# Binder mutations at the sheet and loop surface of a DUF1828 domain

Acidic side chains lay among aromatic and aliphatic ones at this site on a DUF1828 domain-containing protein from Weeksellaceae. A binder had to cover the nonpolar surface of several strands and a neighboring loop without depriving their charged groups of water or partners. The starting design was a helical minibinder of 63 residues. All structures and binding effects described here came from computation rather than experiment.

Target sequence: MKNILKPFTSIGEFRLNSLISDYSNIFNLIEDEYDNITNWTTYYVEGQDIILFVENKFIVSIKCKELCIYNNINLIKSSTDIFKTMNLNVQFDEEVYIDDFEIQKVYNVDSLGLQCWTNVNNIIVSIII

Starting binder sequence: MSERFREYIAMLLFVARRSRKHARMAEEFLASGPTEEEVKALVAYSLKRMRGLYPEILREWRR

Predicted structure:
Amino acid sequence: MKNILKPFTSIGEFRLNSLISDYSNIFNLIEDEYDNITNWTTYYVEGQDIILFVENKFIVSIKCKELCIYNNINLIKSSTDIFKTMNLNVQFDEEVYIDDFEIQKVYNVDSLGLQCWTNVNNIIVSIII
Amino acid sequence: MSERFREYIAMLLFVARRSRKHARMAEEFLASGPTEEEVKALVAYSLKRMRGLYPEILREWRR
């Protein structure tokens, strides 16, 4: 399956602001523990590179780590410079310590409604909408 | 101070240590004297802002 990014809308077959129950008969969803601080439940799509964040039964955010296609380009493993070649603004947000030895950088691409996490060399390791 | 309030503060600091930006935000916020509900809200905001790492952070906290 192709993980085509449609800005503000979807990655692959998974749509923002849709009911998680729309997918339970089509995909094998692995439900993680509900968190009462965020009111989020995380769903993993078995056999796919998709993580779904759900609030009040609706998908509110979607993450992918291996494949995210925009303009026929896989954004994963691309440099953030790819957005500049598309005349899109990329705004650095913060450095995040993954553990004692790994730092990732967070960038926002507001015109696409996405956040990308990169290694220290600005190579995209995950995309979140 | 209730145990939940202390727990929310501890969780805020646990999340915030992952980022200097969040650590500064957390420090300024706590200095303002927030209520238990306000601290809980900031923990939720911080976790959602770090949603690229959110399941991992929760897993570590629950250990």
């Amino acid at each position: 399956m192709k993980n085509i990014l449609k800005p503000f809308t979807s990655i692959g077959e998974f749509r923002l602001n849709s009911l998680i129950s729309d997918y339970s008969n089509i995909f094998n969803l692995i439900e993680d523990e509900y968190d009462n601080i965020t009111n989020w439940t995380t769903y993993y799509v078995e056999g796919q590179d998709i993580i779904l964040f759900v609030e009040n039964k609706f998908i509110v955010s979607i993450k992918c780590k291996e494949l995210c296609i925009y303009n026929n380009i896989n954004l994963i493993k691309s440099s953030t410079d790819i957005f500049k070649t598309m005349n899109l603004n990329v705004q650095f947000d913060e450095e995040v310590y993954i553990d004692d030895f790994e730092i990732q950088k967070v960038y926002n691409v507001d015109s696409l409604g996405l956040q990308c996490w990169t290694n220290v060399n600005n190579i995209i390791v995950s995309i979140i909408i | 101070m209730s145990e939940r309030f202390r727990e929310y503060i501890a969780m805020l600091l646990f999340v915030a240590r992952r980022s200097r930006k969040h650590a500064r935000m957390a420090e300024e916020f706590l200095a303002s004297g927030p209520t238990e509900e306000e601290v809980k809200a900031l923990v939720a905001y911080s976790l959602k802002r770090m949603r690229g790492l959110y399941p991992e952070i929760l897993r570590e906290w629950r250990r």

Each step mutated the template, meaning the best design up to that point. Residues belong to the binder unless identified as the target's.

## The strand edge and the central loop

The first step put tyrosine in place of Arg18, in helix 1, and was predicted to stabilize the complex. Arginine's hydrogen bonds to the backbone of target Tyr97 and Ile98 were lost, but the main-chain bond with Tyr97 remained, and Met50 gained packing against target Val96. The arginine side chain thus appeared dispensable, and the tyrosine variant became the template.

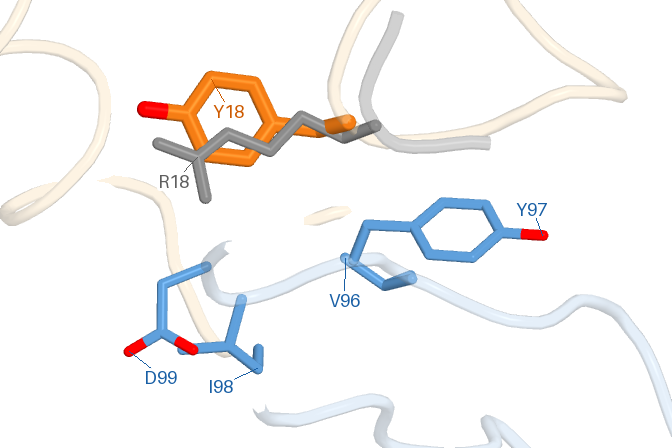
Tyrosine (orange) in place of Arg18 (gray), with target Val96, Tyr97, Ile98 and Asp99 in blue. Each close-up shows one of several predicted models, with close polar atoms joined by dashes; only those that persist from model to model count as bonds in the text.

Arginine in place of Lys48, in helix 3, together with asparagine in place of Arg51, in the central loop between helices 3 and 4, was predicted to destabilize the complex strongly. Arg48 lacked lysine's salt bridge to target Glu55. Asn51 kept arginine's contacts with target Trp40, Ile128 and Ser61 and added Phe53. The pair was discarded, and neither mutation could be blamed alone.

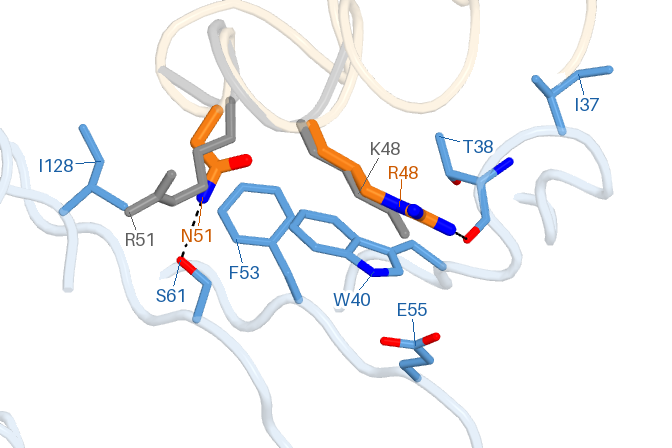
Arginine in place of Lys48 and asparagine in place of Arg51, near target Thr38, Trp40, Phe53, Glu55, Ser61 and Ile128.

Aspartate in place of Ser19, in the loop after helix 1, and tyrosine in place of Leu53, in the central loop, also gave a large predicted destabilization. Serine's hydrogen bond to target Glu94 gave way to two neighboring negative charges, a plausible source of repulsion. Tyr53 lay against target Ile98 and Trp117 as leucine had, while Lys48 lost its polar contacts. The template was retained.

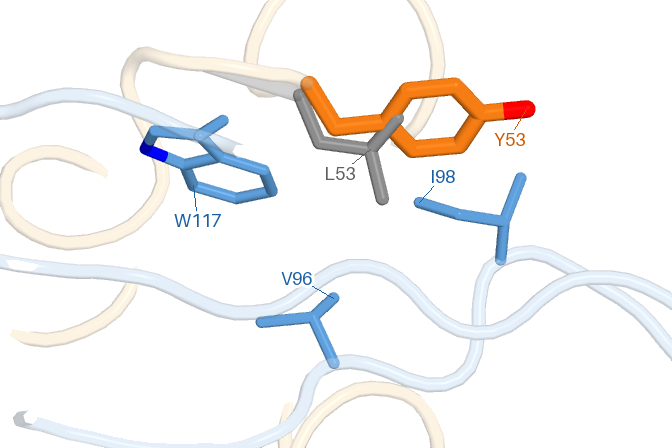
Tyrosine in place of Leu53, beside target Val96, Ile98 and Trp117.

## Helix 3 and the target loop

Leucine in place of Lys48 was predicted to destabilize the complex and was not kept. It preserved the packing against target Thr38 and Trp40. Lacking an amino group, however, it could neither hydrogen-bond to the Thr38 backbone nor pair with target Glu55, which suggested that lysine's charged tip mattered.

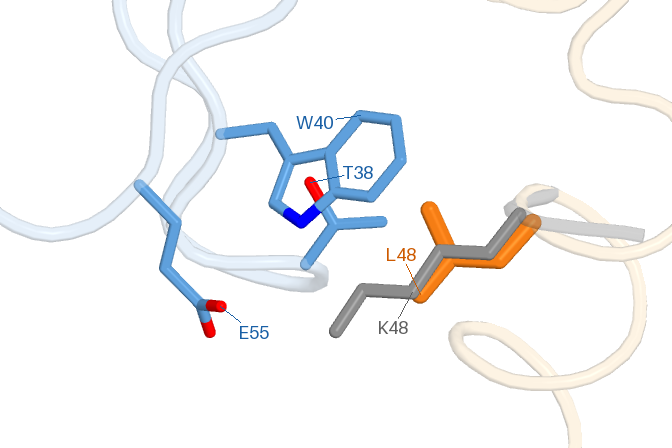
Leucine in place of Lys48, with target Thr38, Trp40 and Glu55.

With valine in place of Lys40, earlier in helix 3, predicted stability again fell, and the template stood. Lysine had rested against target Ile37, which the shorter valine hardly reached, and the salt bridge from Lys48 to target Glu55 also disappeared. Reach may have mattered more here than hydrophobicity.

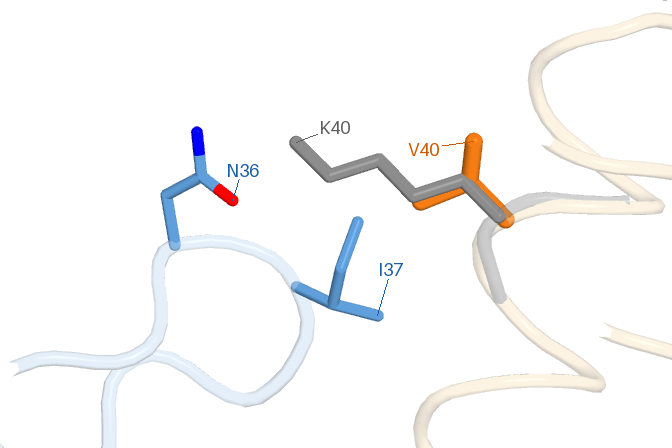
Valine in place of Lys40, near target Asn36 and Ile37.

The next step combined leucine in place of Ala44, in helix 3, with lysine in place of Leu58, in helix 4, and was predicted to destabilize the complex markedly. Alanine had touched target Ile37 and Thr38, whereas leucine met only Thr38, and Lys40 also lost Ile37. Lys58 remained against target Asp35 without forming a salt bridge. Disturbed packing along the target loop was a possible cause, and both mutations were dropped.

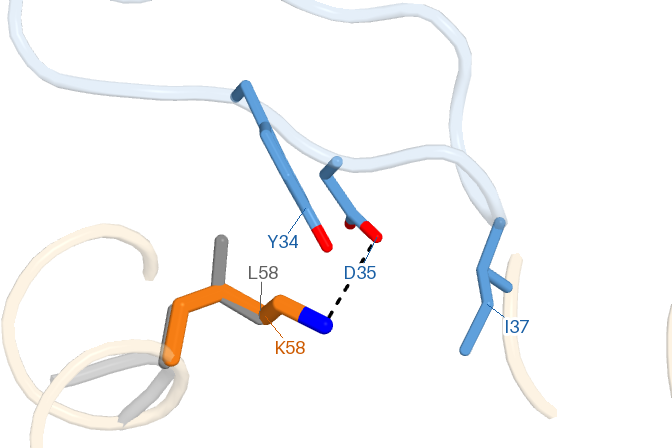
Lysine in place of Leu58, beside target Tyr34, Asp35 and Ile37.

## Aromatic and charged contacts across the site

Tryptophan in place of Tyr18 and histidine in place of Arg51 were together predicted to cause a large destabilization. Trp18 kept the main-chain bond to target Tyr97 and added packing on Ile98, while His51 preserved arginine's contacts and added target Phe53. Elsewhere, hydrogen bonds to target Asp93 and Gln115 were lost. Histidine, which is mostly neutral, may have been a poor substitute on an acidic target. Neither mutation was kept.

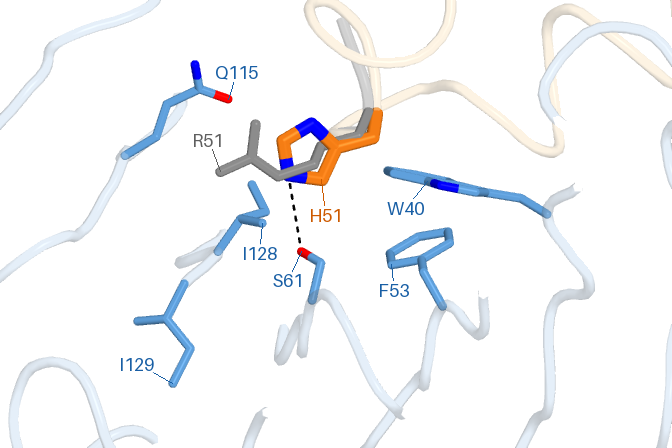
Histidine in place of Arg51, among target Trp40, Phe53, Ser61, Gln115 and Ile128.

Serine in place of Arg17, in helix 1, with glutamine in place of Arg62, in helix 4, was predicted to destabilize the complex. Arg17 had only grazed target Tyr97, and serine made no lasting contact. Arg62 had formed a salt bridge with target Glu33, which neutral glutamine scarcely touched. That loss seemed the likelier cause, and the template was unchanged.

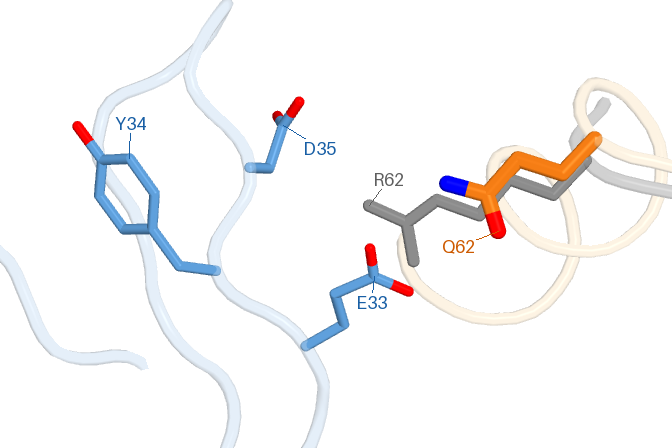
Glutamine in place of Arg62, near target Glu33, Tyr34 and Asp35.

A predicted destabilization also followed isoleucine in place of Arg20, in helix 2, combined with tryptophan in place of Tyr54, in helix 4. Ile20 still leaned on target Tyr97 but could not hydrogen-bond to it. Trp54 kept tyrosine's packing and gained a backbone bond to target Lys63, yet lacked the hydrogen bonds to target Asp35 and Thr38. Neighboring Lys48 lost its polar contacts, perhaps because of the larger ring. The pair was set aside.

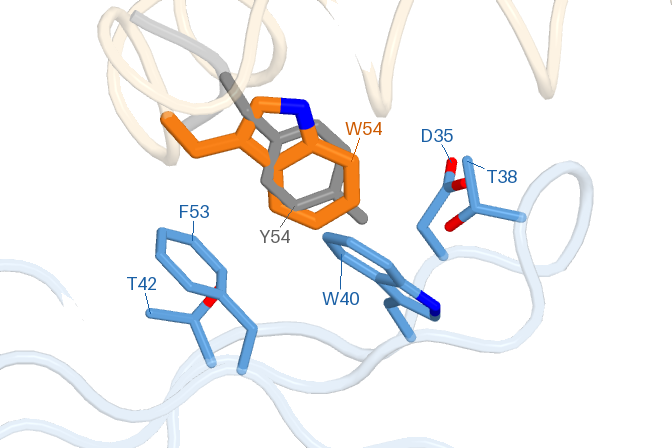
Tryptophan in place of Tyr54, with target Asp35, Thr38, Trp40, Thr42 and Phe53.

Asparagine in place of Tyr18, paired with arginine in place of Lys48, was predicted to destabilize the complex severely and was not adopted. Asn18 kept the main-chain bond and added a side-chain bond to the backbone of target Tyr97. Arg48 again missed target Glu55, and Arg49 lost its backbone bond to target Gln115. Equal charge apparently did not make arginine equivalent to lysine, although Arg48 was never tested alone.

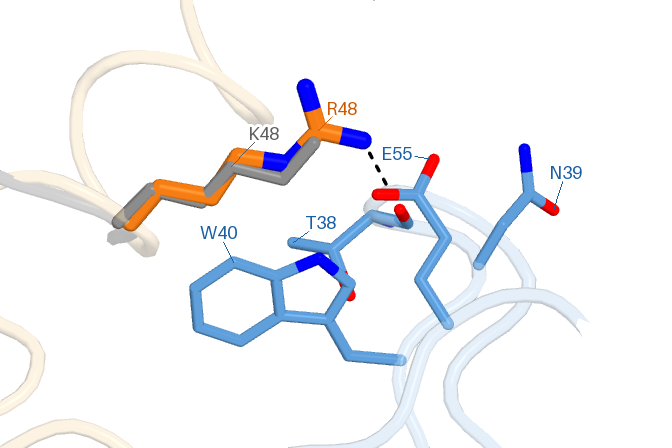
Arginine in place of Lys48, near target Thr38, Asn39, Trp40 and Glu55.

## The end of helix 3 and the central loop

Leucine in place of Phe29, in helix 2, and lysine in place of Arg49, in helix 3, were jointly predicted to stabilize the complex. Neither residue at position 29 made steady contact with the target. Lys49 kept the salt bridge to target Asp93 and the backbone bond to Gln115 but gave up Glu94, and Tyr54 lost its hydrogen bond to target Asp35. The contacts did not explain the gain. Both mutations entered the template.

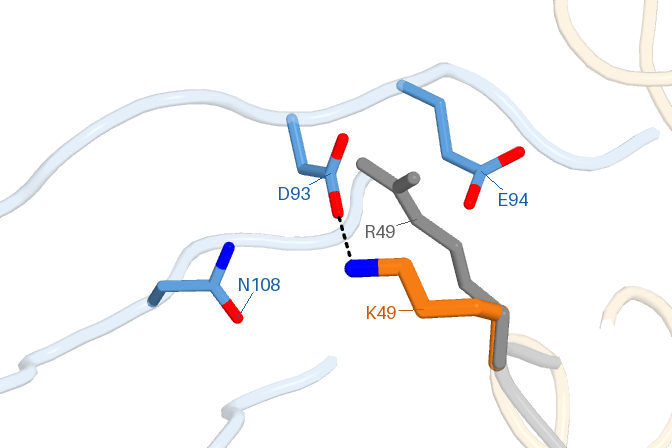
Lysine in place of Arg49, beside target Asp93, Glu94 and Asn108.

Glutamate in place of Arg51 produced a large predicted destabilization and was rejected. It still met target Trp40, Ile128 and Ser61 and added Phe53, but Lys48 lost its salt bridge to target Glu55. Asparagine, histidine and glutamate had all preserved the local contacts while giving up a full positive charge, suggesting that this charge was important.

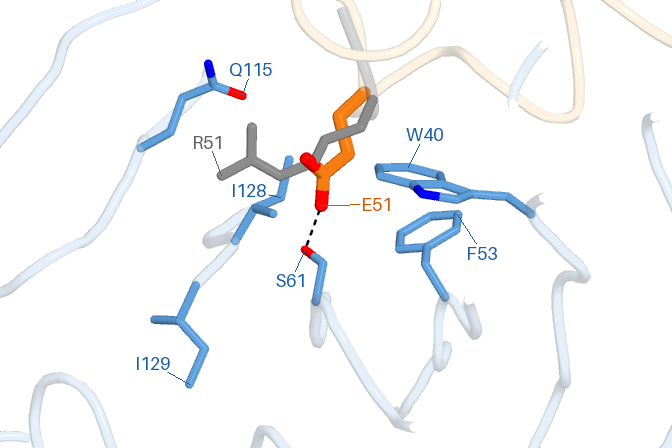
Glutamate in place of Arg51, among target Trp40, Phe53, Ser61, Gln115 and Ile128.

Proline in place of Gly52, in the central loop, with leucine in place of Arg59, in helix 4, was predicted to destabilize the complex sharply. Proline kept the backbone bond to target Lys63 and added packing against Lys63, Trp117 and Ile128, but its rigid ring may have strained the loop. Leu59 lost arginine's salt bridge to target Asp32 and hydrogen bond to target Tyr44, and Lys48 lost its polar contacts. Neither mutation was carried forward.

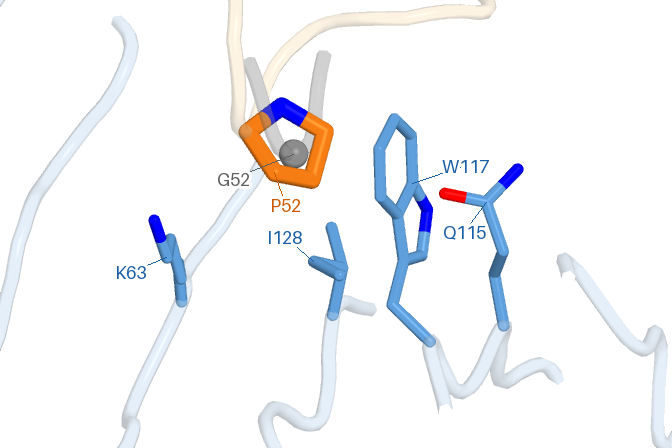
Proline in place of Gly52, near target Lys63, Gln115, Trp117 and Ile128.

## The rim along helices 1 and 2

Arginine in place of Met11, in helix 1, and asparagine in place of Ala44 were predicted to stabilize the complex, and both joined the template. Arg11 kept methionine's packing against target Ile37 and added a salt bridge to target Asp35, which Arg62 now engaged as well. Asn44 only brushed target Ile37 and Thr38, where alanine had packed. The new charge pairing was the likelier explanation, though the mutations were not separated.

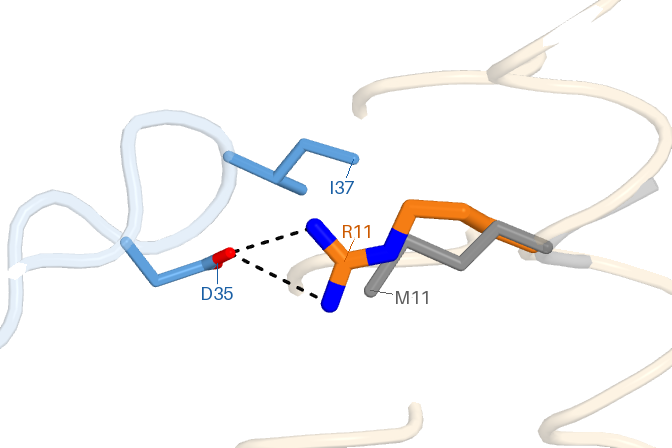
Arginine in place of Met11, with target Asp35 and Ile37.

For histidine in place of Tyr8, in helix 1, with threonine in place of Ser19, the prediction was destabilization. His8 stayed against target Ile37. Thr19 packed against target Glu94 and Val96 but, like aspartate earlier, lacked serine's hydrogen bond. Met50 lost contact with target Val96, possibly crowded out by the added methyl group, and Arg62 lost target Asp35. The template was kept.

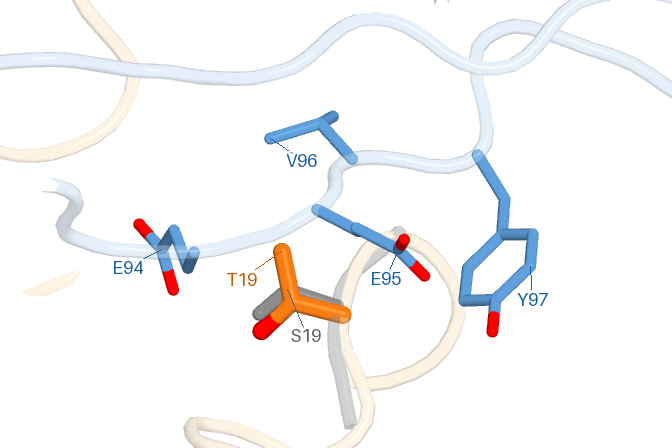
Threonine in place of Ser19, beside target Glu94, Glu95, Val96 and Tyr97.

Isoleucine in place of Arg20, this time with phenylalanine in place of Met50 in helix 3, was predicted to destabilize the complex and was discarded. Ile20 again lacked the hydrogen bond to target Tyr97. Phe50 touched target Val96 and Trp117 as methionine had, so the contacts revealed no penalty from the stiffer ring.

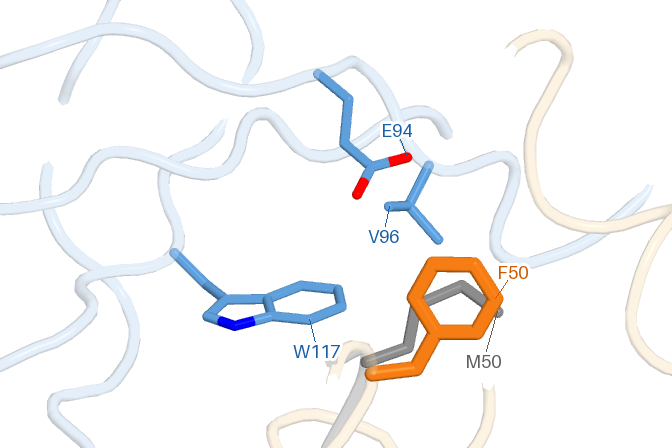
Phenylalanine in place of Met50, near target Glu94, Val96 and Trp117.

Alanine in place of Arg20 left predicted stability essentially unchanged, and the template kept arginine. Alanine gave up the hydrogen bond and nearly all contact with target Tyr97, so these interactions apparently contributed little. The earlier losses with Ile20 more probably arose from the accompanying mutations or from isoleucine itself.

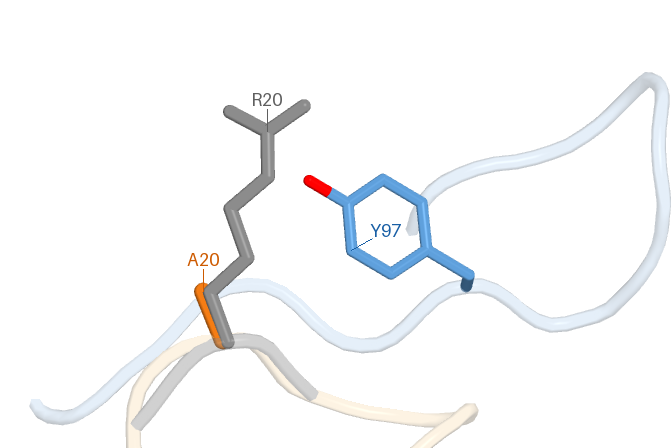
Alanine in place of Arg20, beside target Tyr97.

## Helix 4

Tryptophan in place of Tyr54, now with aspartate in place of Arg62, was predicted to destabilize the complex. Trp54 again packed broadly but lacked the hydrogen bond to target Thr38. Asp62 forfeited the salt bridges to target Glu33 and Asp35 and the bond to the target's Tyr34 backbone, and it set a negative charge beside Glu33. Either mutation could have been responsible, and neither was retained.

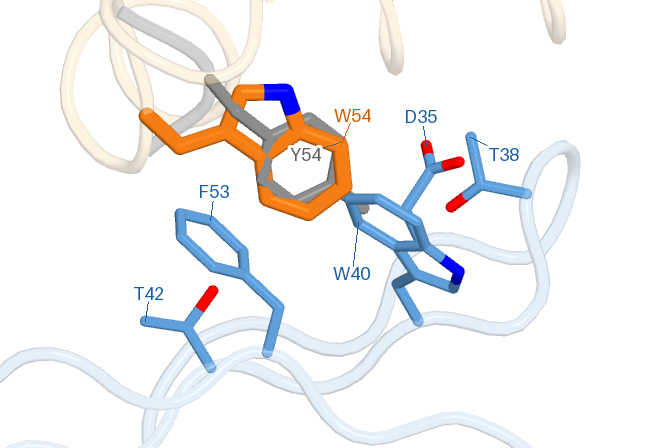
Tryptophan in place of Tyr54, with target Asp35, Thr38, Trp40, Thr42 and Phe53.

Serine in place of Tyr54 was predicted to destabilize the complex greatly and was not kept. Tyrosine had packed against target Thr38, Trp40 and Phe53 and hydrogen-bonded to Thr38, whereas serine made no persistent contact. Together with the tryptophan variants, this suggested that the position needed both a ring and a well-placed hydroxyl.

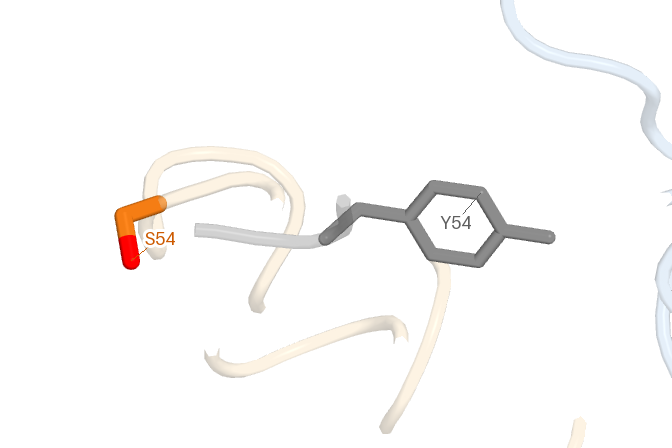
Serine in place of Tyr54, with the old binder superposed on the new pose and no target residue near enough to be drawn.

## The overall interface

The best design carried Arg11, Tyr18, Leu29, Asn44 and Lys49 in place of the starting residues. It was predicted to form a far more stable complex than the starting design, and its interface was modelled with confidence.

Final binder sequence: MSERFREYIARLLFVARYSRKHARMAEELLASGPTEEEVKALVNYSLKKMRGLYPEILREWRR

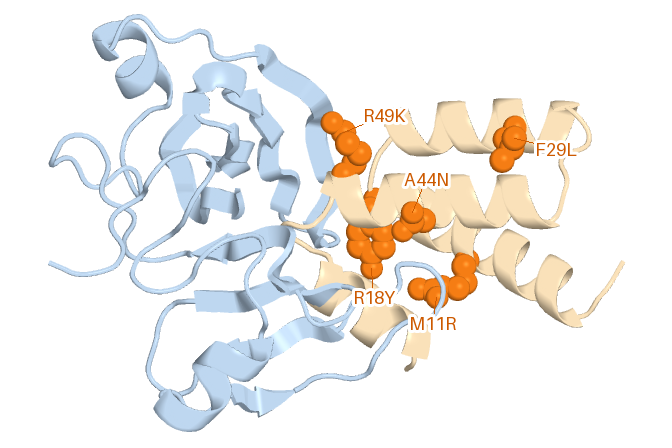
The final complex, with the target in pale blue, the binder in pale orange and the side chains that differ from the start as orange spheres.

The predictions favored a core of Tyr54 against target Thr38, Trp40 and Phe53, Lys48 reaching target Glu55, and a positively charged Arg51 over target Trp40 and Ile128. Single mutations supported each of these, as well as the long Lys40 side chain against target Ile37. Met50 and Leu53 covered the nonpolar patch formed by target Val96, Ile98 and Trp117, and tyrosine was preferred to arginine at position 18, whose main chain bonded to target Tyr97.

Paired mutations gave less certain support for basic residues at positions 11 and 62, facing target Asp35 and Glu33, and for a small hydrogen-bond donor at position 19, facing target Glu94. Position 20 tolerated alanine. The predictions argued against acidic residues at positions 19, 51 and 62, and against gaining extra packing at the cost of the polar contacts made by Lys48 and Tyr54.